Researcher: I'm starting from two sequences, each numbered sequentially along the chain as shown. The target is the spike base protein from Burkholderia, RCAP_Rcc01079 family, possibly one domain of it: MANHAQAVTPSNSTPLPATAYLSFTNSGTQVLVIDTVGGETNVSITLPSGMYPIRATKVYAASTVTNIVAYWD
The starting binder is a nanobody: EVQLVESGGGLVRAGGSLRLSCAASLRTSDSSILYMGWFRQDPGKEREFVAAIFTDNGDKSYPDSVKGRFTISKDNARNAVYLQMNNLKPEDTAVYYCAVVRLDRSRRVAFTYWGQGTQVTVSS
Where do they meet?

Modeller: On the target, the site joins a strand, V43 to I45, to a greasy stretch, M51 to I54, with Y21 alongside and two charged residues, E40 and R55. The binder's CDR3 runs along the strand: R108 and A110 pair with S44 backbone to backbone, and L103 packs against E40 and V43. In CDR2, F54 sits among Y21, P53, I54 and R55, while D56 forms a salt bridge with R55. All of this, contacts and outcomes alike, comes from computed structure predictions; nothing here has been measured.

Researcher: Take CDR2 first, with A52S + D56E. A52 only grazes the target's P53, while D56 packs against V37 and holds R55 through its salt bridge. What happens?

Modeller: This design is expected to be a weaker binder, so the starting design remains the running best. Neither new side chain is placed with confidence. E56 keeps the negative charge but is longer than aspartate, which may suit the spot by R55 less well. S52 adds polarity beside a proline, and the two effects can't be separated.

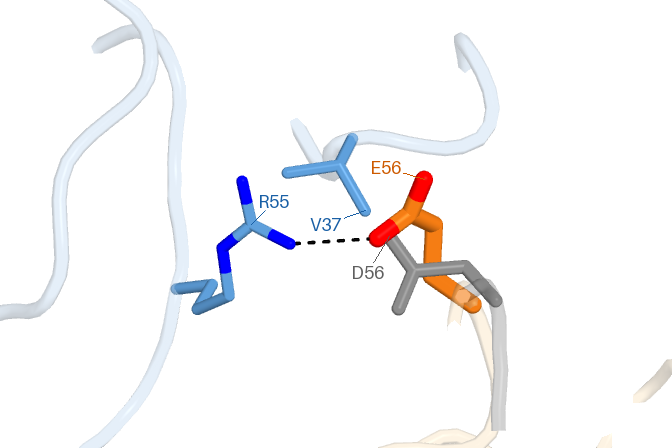
Close-up of D56E near the target's V37 and R55, with the old side chain gray, the new one orange and the target's residues blue. Only one of the repeated predictions is pictured each time, with dashes for its possible hydrogen bonds; the description keeps to bonds found in a majority of the models.

Researcher: Next, L34I + N57L. In CDR1, L34 packs on the target's T36; in CDR2, N57 hydrogen-bonds to R55.

Modeller: The pair is expected to reduce affinity, and the starting design stays in place. Neither I34 nor L57 has a confident position. Leucine can't make a side-chain hydrogen bond, so the N57 link to R55 is probably forfeited; L34I is a subtler change whose share is unknown.

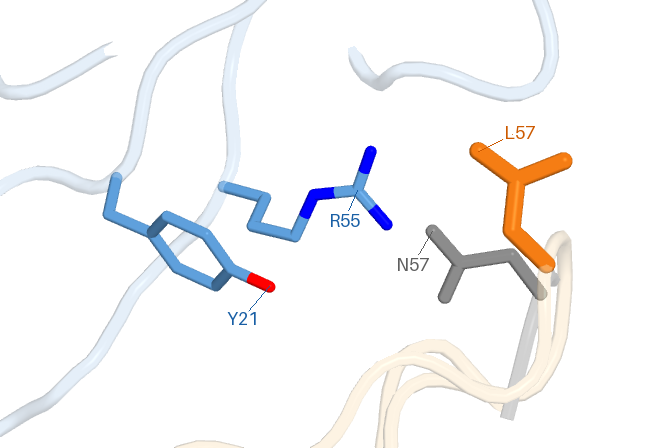
Close-up of N57L near the target's Y21 and R55.

Researcher: Back to position 52, now with A52I + V101L. A52 still has only its faint touch on P53, and V101, in CDR3, has no steady contact.

Modeller: This design is expected to be a much stronger binder and becomes the running best. I52 now packs on P53, and L101 reaches the target's I45. N57 loses its hydrogen bond to R55, yet the prediction still improves greatly. A likely reason is that larger nonpolar side chains cover more of a nonpolar surface, though the two mutations arrive together.

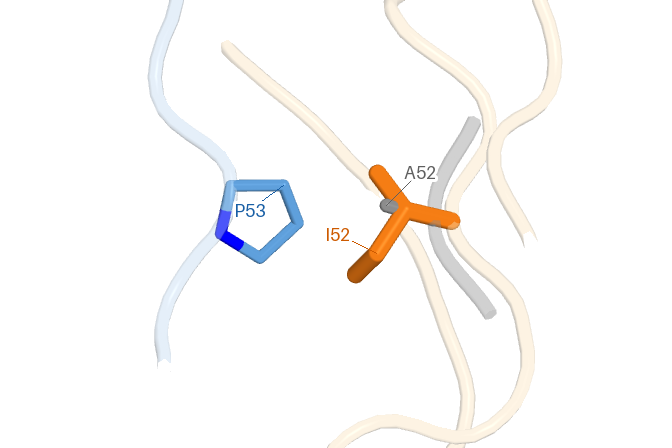
Close-up of A52I near the target's P53.

Researcher: On that background, D59T + R108K. D59 hydrogen-bonds to the target's Y21. R108 has a salt bridge with E40 as well as its backbone pairing with S44.

Modeller: Affinity is expected to be enhanced, by a plain rather than a large margin, and the pair is carried forward. T59 keeps the hydrogen bond to Y21 and also packs on it. K108 keeps the backbone pairing, while its side chain hydrogen-bonds to T41, including T41's backbone. The salt bridge from 108 to E40 is gone, but R105 now holds E40. Threonine's methyl group may suit the tyrosine ring better than a charged aspartate does.

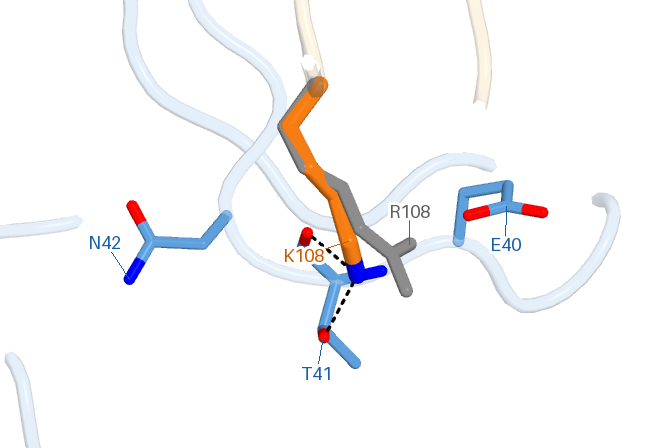
Close-up of R108K near the target's E40, T41 and N42.

Researcher: Now Y35N + F54Y. Y35, in CDR1, packs on the target's I54. F54 sits against Y21, P53, I54 and R55.

Modeller: This one is expected to be a far weaker binder, so the running best is unchanged. The contacts don't explain it. N35 gains hydrogen bonds to Y52 and to the backbone of P53, and Y54 keeps all four of the old neighbors. One possibility is that tyrosine's added hydroxyl is poorly accommodated in a mostly nonpolar spot, but this design can't say which mutation does the harm.

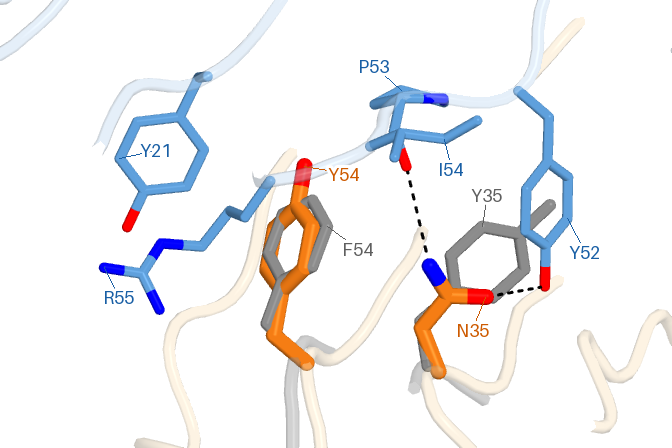
Close-up of F54Y and Y35N near the target's Y21, Y52, P53, I54 and R55.

Researcher: Then F54Y with a different partner: F54Y + T112V. F54 has the same four neighbors, and T112, in CDR3, has no steady contact.

Modeller: Again a large drop in expected affinity, and the running best holds. Y54 hydrogen-bonds to the backbone of P53 but now packs only on Y21 and R55. V112 merely grazes L47. Nearby, N57 bonds to R55 again, and R107 takes over the E40 salt bridge from R105. F54Y is common to both of these weak designs, which makes it a suspect, though not a proven one.

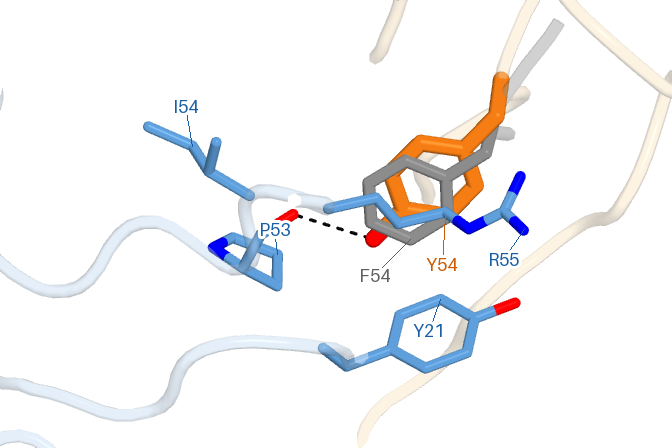
Close-up of F54Y near the target's Y21, P53, I54 and R55.

Researcher: What about Y35M + S61T? Y35 packs on I54, and S61, in CDR2, has no steady contact.

Modeller: It is expected to be a much weaker binder and is set aside. M35 still packs on I54 and T61 finds P53, but F49 lets go of M51 and R105 no longer packs on E40, where R107 now sits. Methionine is flexible and lacks an aromatic ring, so it may be a poorer anchor than tyrosine. Either mutation could be behind the shifts elsewhere.

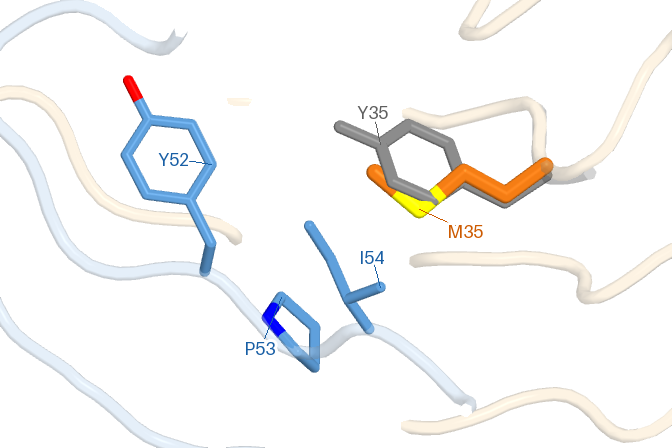
Close-up of Y35M near the target's Y52, P53 and I54.

Researcher: In CDR3, R105Y + K108R. R105 packs on E40 and forms a salt bridge with it; K108 bonds to T41 and pairs with S44.

Modeller: Affinity is expected to fall sharply, so both original residues stay. Y105 has no steady contact, whereas R108 reproduces every K108 contact. The clearest loss is the positive charge facing E40, which tyrosine can't replace.

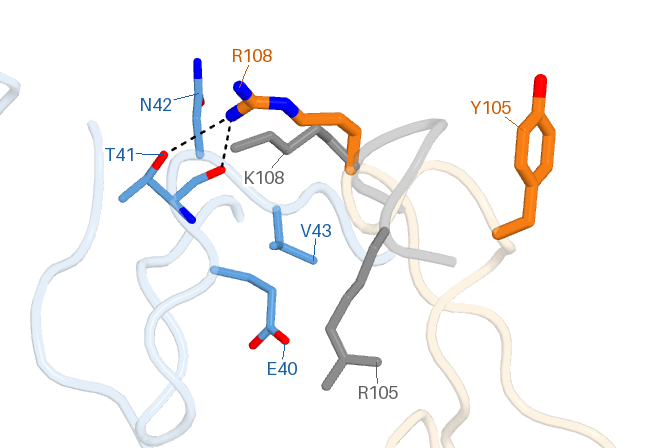
Close-up of K108R and R105Y near the target's E40, T41, N42 and V43.

Researcher: N57M + V109T? N57 lightly touches Y21 and R55; V109, in CDR3, lightly touches V43 and S44.

Modeller: Much weaker binding is expected, and the running best stands. T109 packs more firmly on S44, but M57 has no steady contact, F49 loses M51, and F54 loses P53 and I54. The damage is therefore mostly away from position 109. A nonpolar side chain at 57 gives up the polarity that suits R55, though that alone doesn't account for the wider losses.

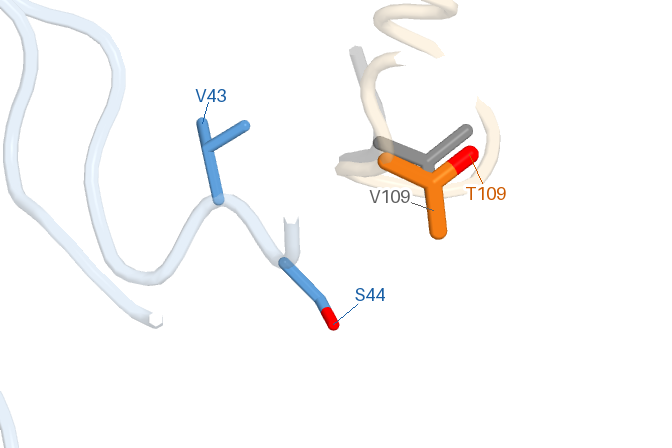
Close-up of V109T near the target's V43 and S44.

Researcher: Two changes in CDR2, then: F54H + D56F. F54 has its four neighbors, and D56 has V37 and the salt bridge with R55.

Modeller: The design is expected to bind far more weakly and isn't kept. Neither new side chain is confidently placed. Histidine is smaller and more polar than phenylalanine, and phenylalanine at 56 can't pair with R55's charge. Either could hurt.

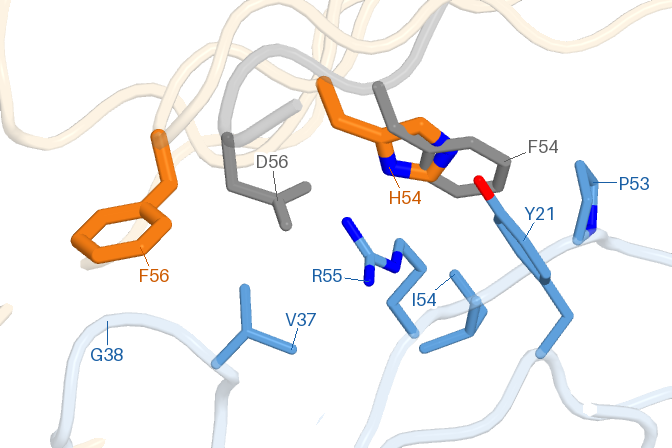
Close-up of F54H and D56F near the target's Y21, V37, G38, P53, I54 and R55.

Researcher: Along the strand, V109A + A110V. V109 lightly touches V43 and S44; A110 pairs with S44's backbone and packs on I45.

Modeller: A large loss of affinity is expected, and the running best remains. Both positions keep their old contacts, so those don't explain the result. The visible change is that L101 no longer packs on I45. The bulkier V110 may crowd that area, but this is tentative.

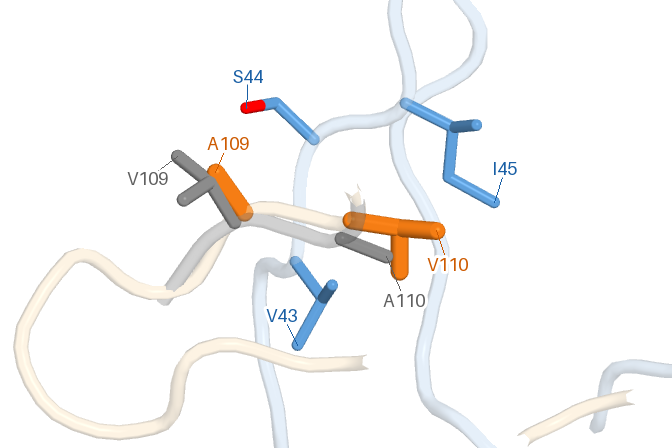
Close-up of A110V and V109A near the target's V43, S44 and I45.

Researcher: D56Y + N57W puts two large aromatics in CDR2. D56 has V37 and the R55 salt bridge, and N57 touches Y21 and R55 lightly.

Modeller: It is expected to be a far weaker binder, so D56 and N57 are retained. Neither ring has a confident position. Tyrosine lacks the negative charge that pairs with R55, and two bulky groups side by side may be hard to fit.

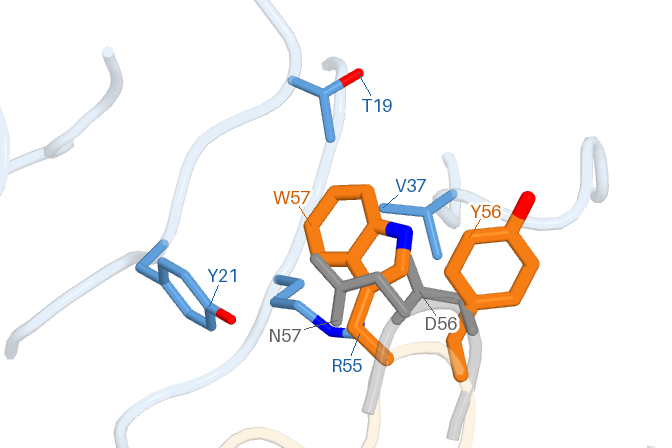
Close-up of D56Y and N57W near the target's T19, Y21, V37 and R55.

Researcher: T59I + V109Y? T59 hydrogen-bonds to Y21 and packs on it; V109 has its light touch on V43 and S44.

Modeller: Affinity is expected to drop heavily, and the running best doesn't change. Y109 packs on S44, but I59 only grazes Y21. Isoleucine has no hydroxyl, so it can't keep the hydrogen bond. The effect of Y109 itself isn't isolated.

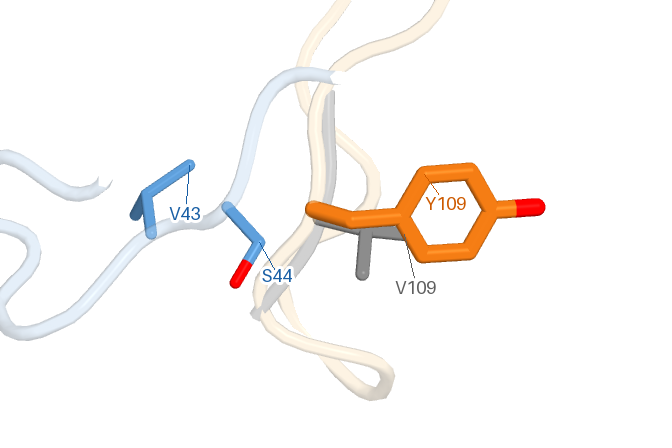
Close-up of V109Y near the target's V43 and S44.

Researcher: Now Y35N + T112V, two mutations already seen with F54Y, here with F54 left alone. Y35 packs on I54, and T112 has no steady contact.

Modeller: This design is expected to be a much stronger binder and becomes the running best. N35 hydrogen-bonds to Y52 and to the backbone of P53, and V112 packs on Y52. I52 and L101 also reach Y52, and A110 adds backbone pairing with T46. Asparagine's polar group can bond where tyrosine only packed. The result also strengthens the case against F54Y, since each of these mutations did poorly beside it.

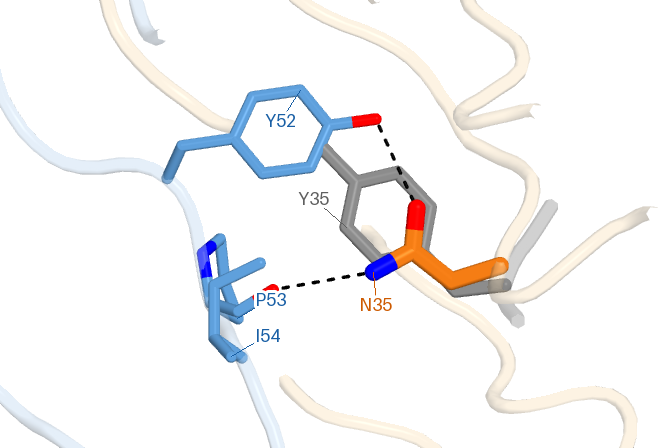
Close-up of Y35N near the target's Y52, P53 and I54.

Researcher: From there, D56N + T59I. D56 has V37 and the salt bridge with R55; T59 has its hydrogen bond to Y21.

Modeller: Weaker binding is expected, by a plain margin, so the running best stays. N56 only brushes V37, G38 and R55, and I59 only brushes Y21 and R55. Asparagine is close to aspartate in size but uncharged, so the salt bridge goes, and isoleucine again costs the hydrogen bond.

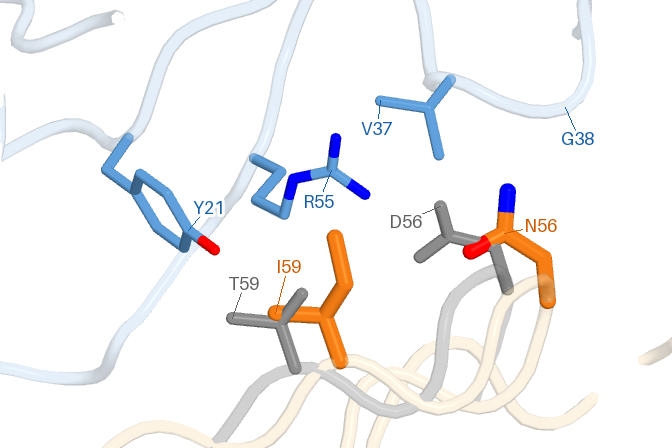
Close-up of D56N and T59I near the target's Y21, V37, G38 and R55.

Researcher: And D56G + V112L? D56 is as before, and V112 packs on Y52.

Modeller: It is expected to be a far weaker binder and isn't adopted. L112 still packs on Y52, but G56 has no steady contact, and N35 loses its hold on Y52. L34, N57 and W114 gain contacts that evidently don't compensate. Glycine has no side chain to meet V37 or R55, which may be much of the problem.

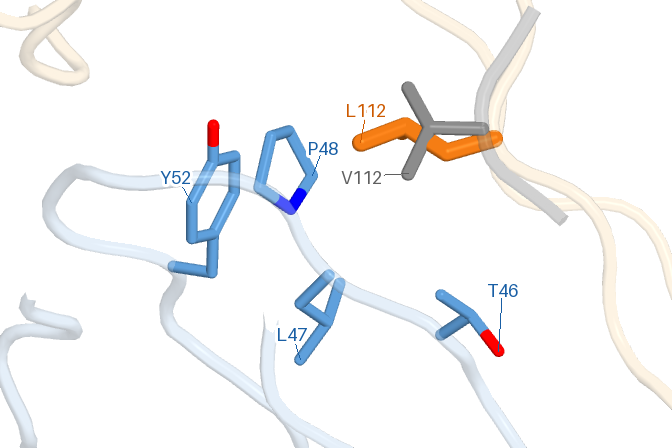
Close-up of V112L near the target's T46, L47, P48 and Y52.

Researcher: So which design is the overall best?

Modeller: The one carrying Y35N + A52I + D59T + V101L + R108K + T112V, expected to be a far stronger binder than the starting nanobody: EVQLVESGGGLVRAGGSLRLSCAASLRTSDSSILNMGWFRQDPGKEREFVAIIFTDNGTKSYPDSVKGRFTISKDNARNAVYLQMNNLKPEDTAVYYCAVLRLDRSRKVAFVYWGQGTQVTVSS

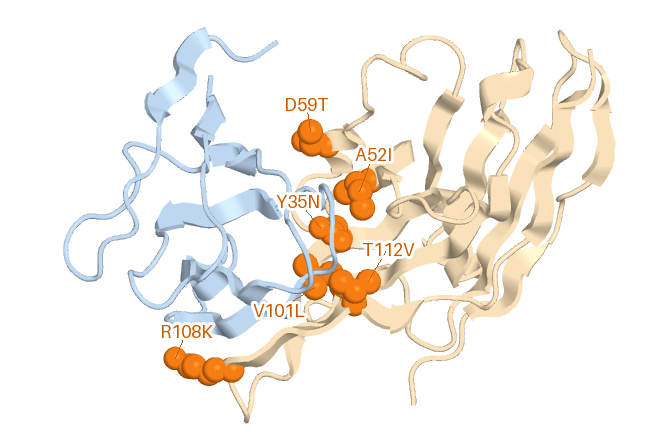
The whole final complex, with the target pale blue, the binder pale orange and the side chains that differ from the start shown as orange spheres.

Researcher: What does this target want from a binder?

Modeller: The predictions favor nonpolar side chains around Y52 and P53: isoleucine at 52 and valine at 112, with leucine at 101 reaching I45 and Y52. They favor phenylalanine at 54, where tyrosine and histidine both appear only in weaker designs. At 35, asparagine looks good for its hydrogen bonds, provided F54 is kept.

Charge matters at two points. Aspartate at 56 faces R55, and all five replacements, even glutamate, come out weaker, though always with a partner mutation. Arginine at 105 faces E40, and the one design that removes it does badly. Lysine at 108 serves T41, but arginine makes the same contacts, so that preference is uncertain.

Threonine at 59 suits Y21; isoleucine there loses the hydrogen bond in both designs that try it. At 57, avoid large nonpolar or aromatic side chains. Along the strand, leave V109 and A110 alone, since no change there helps, though none is tested by itself. Whether any of these designs really binds remains unknown.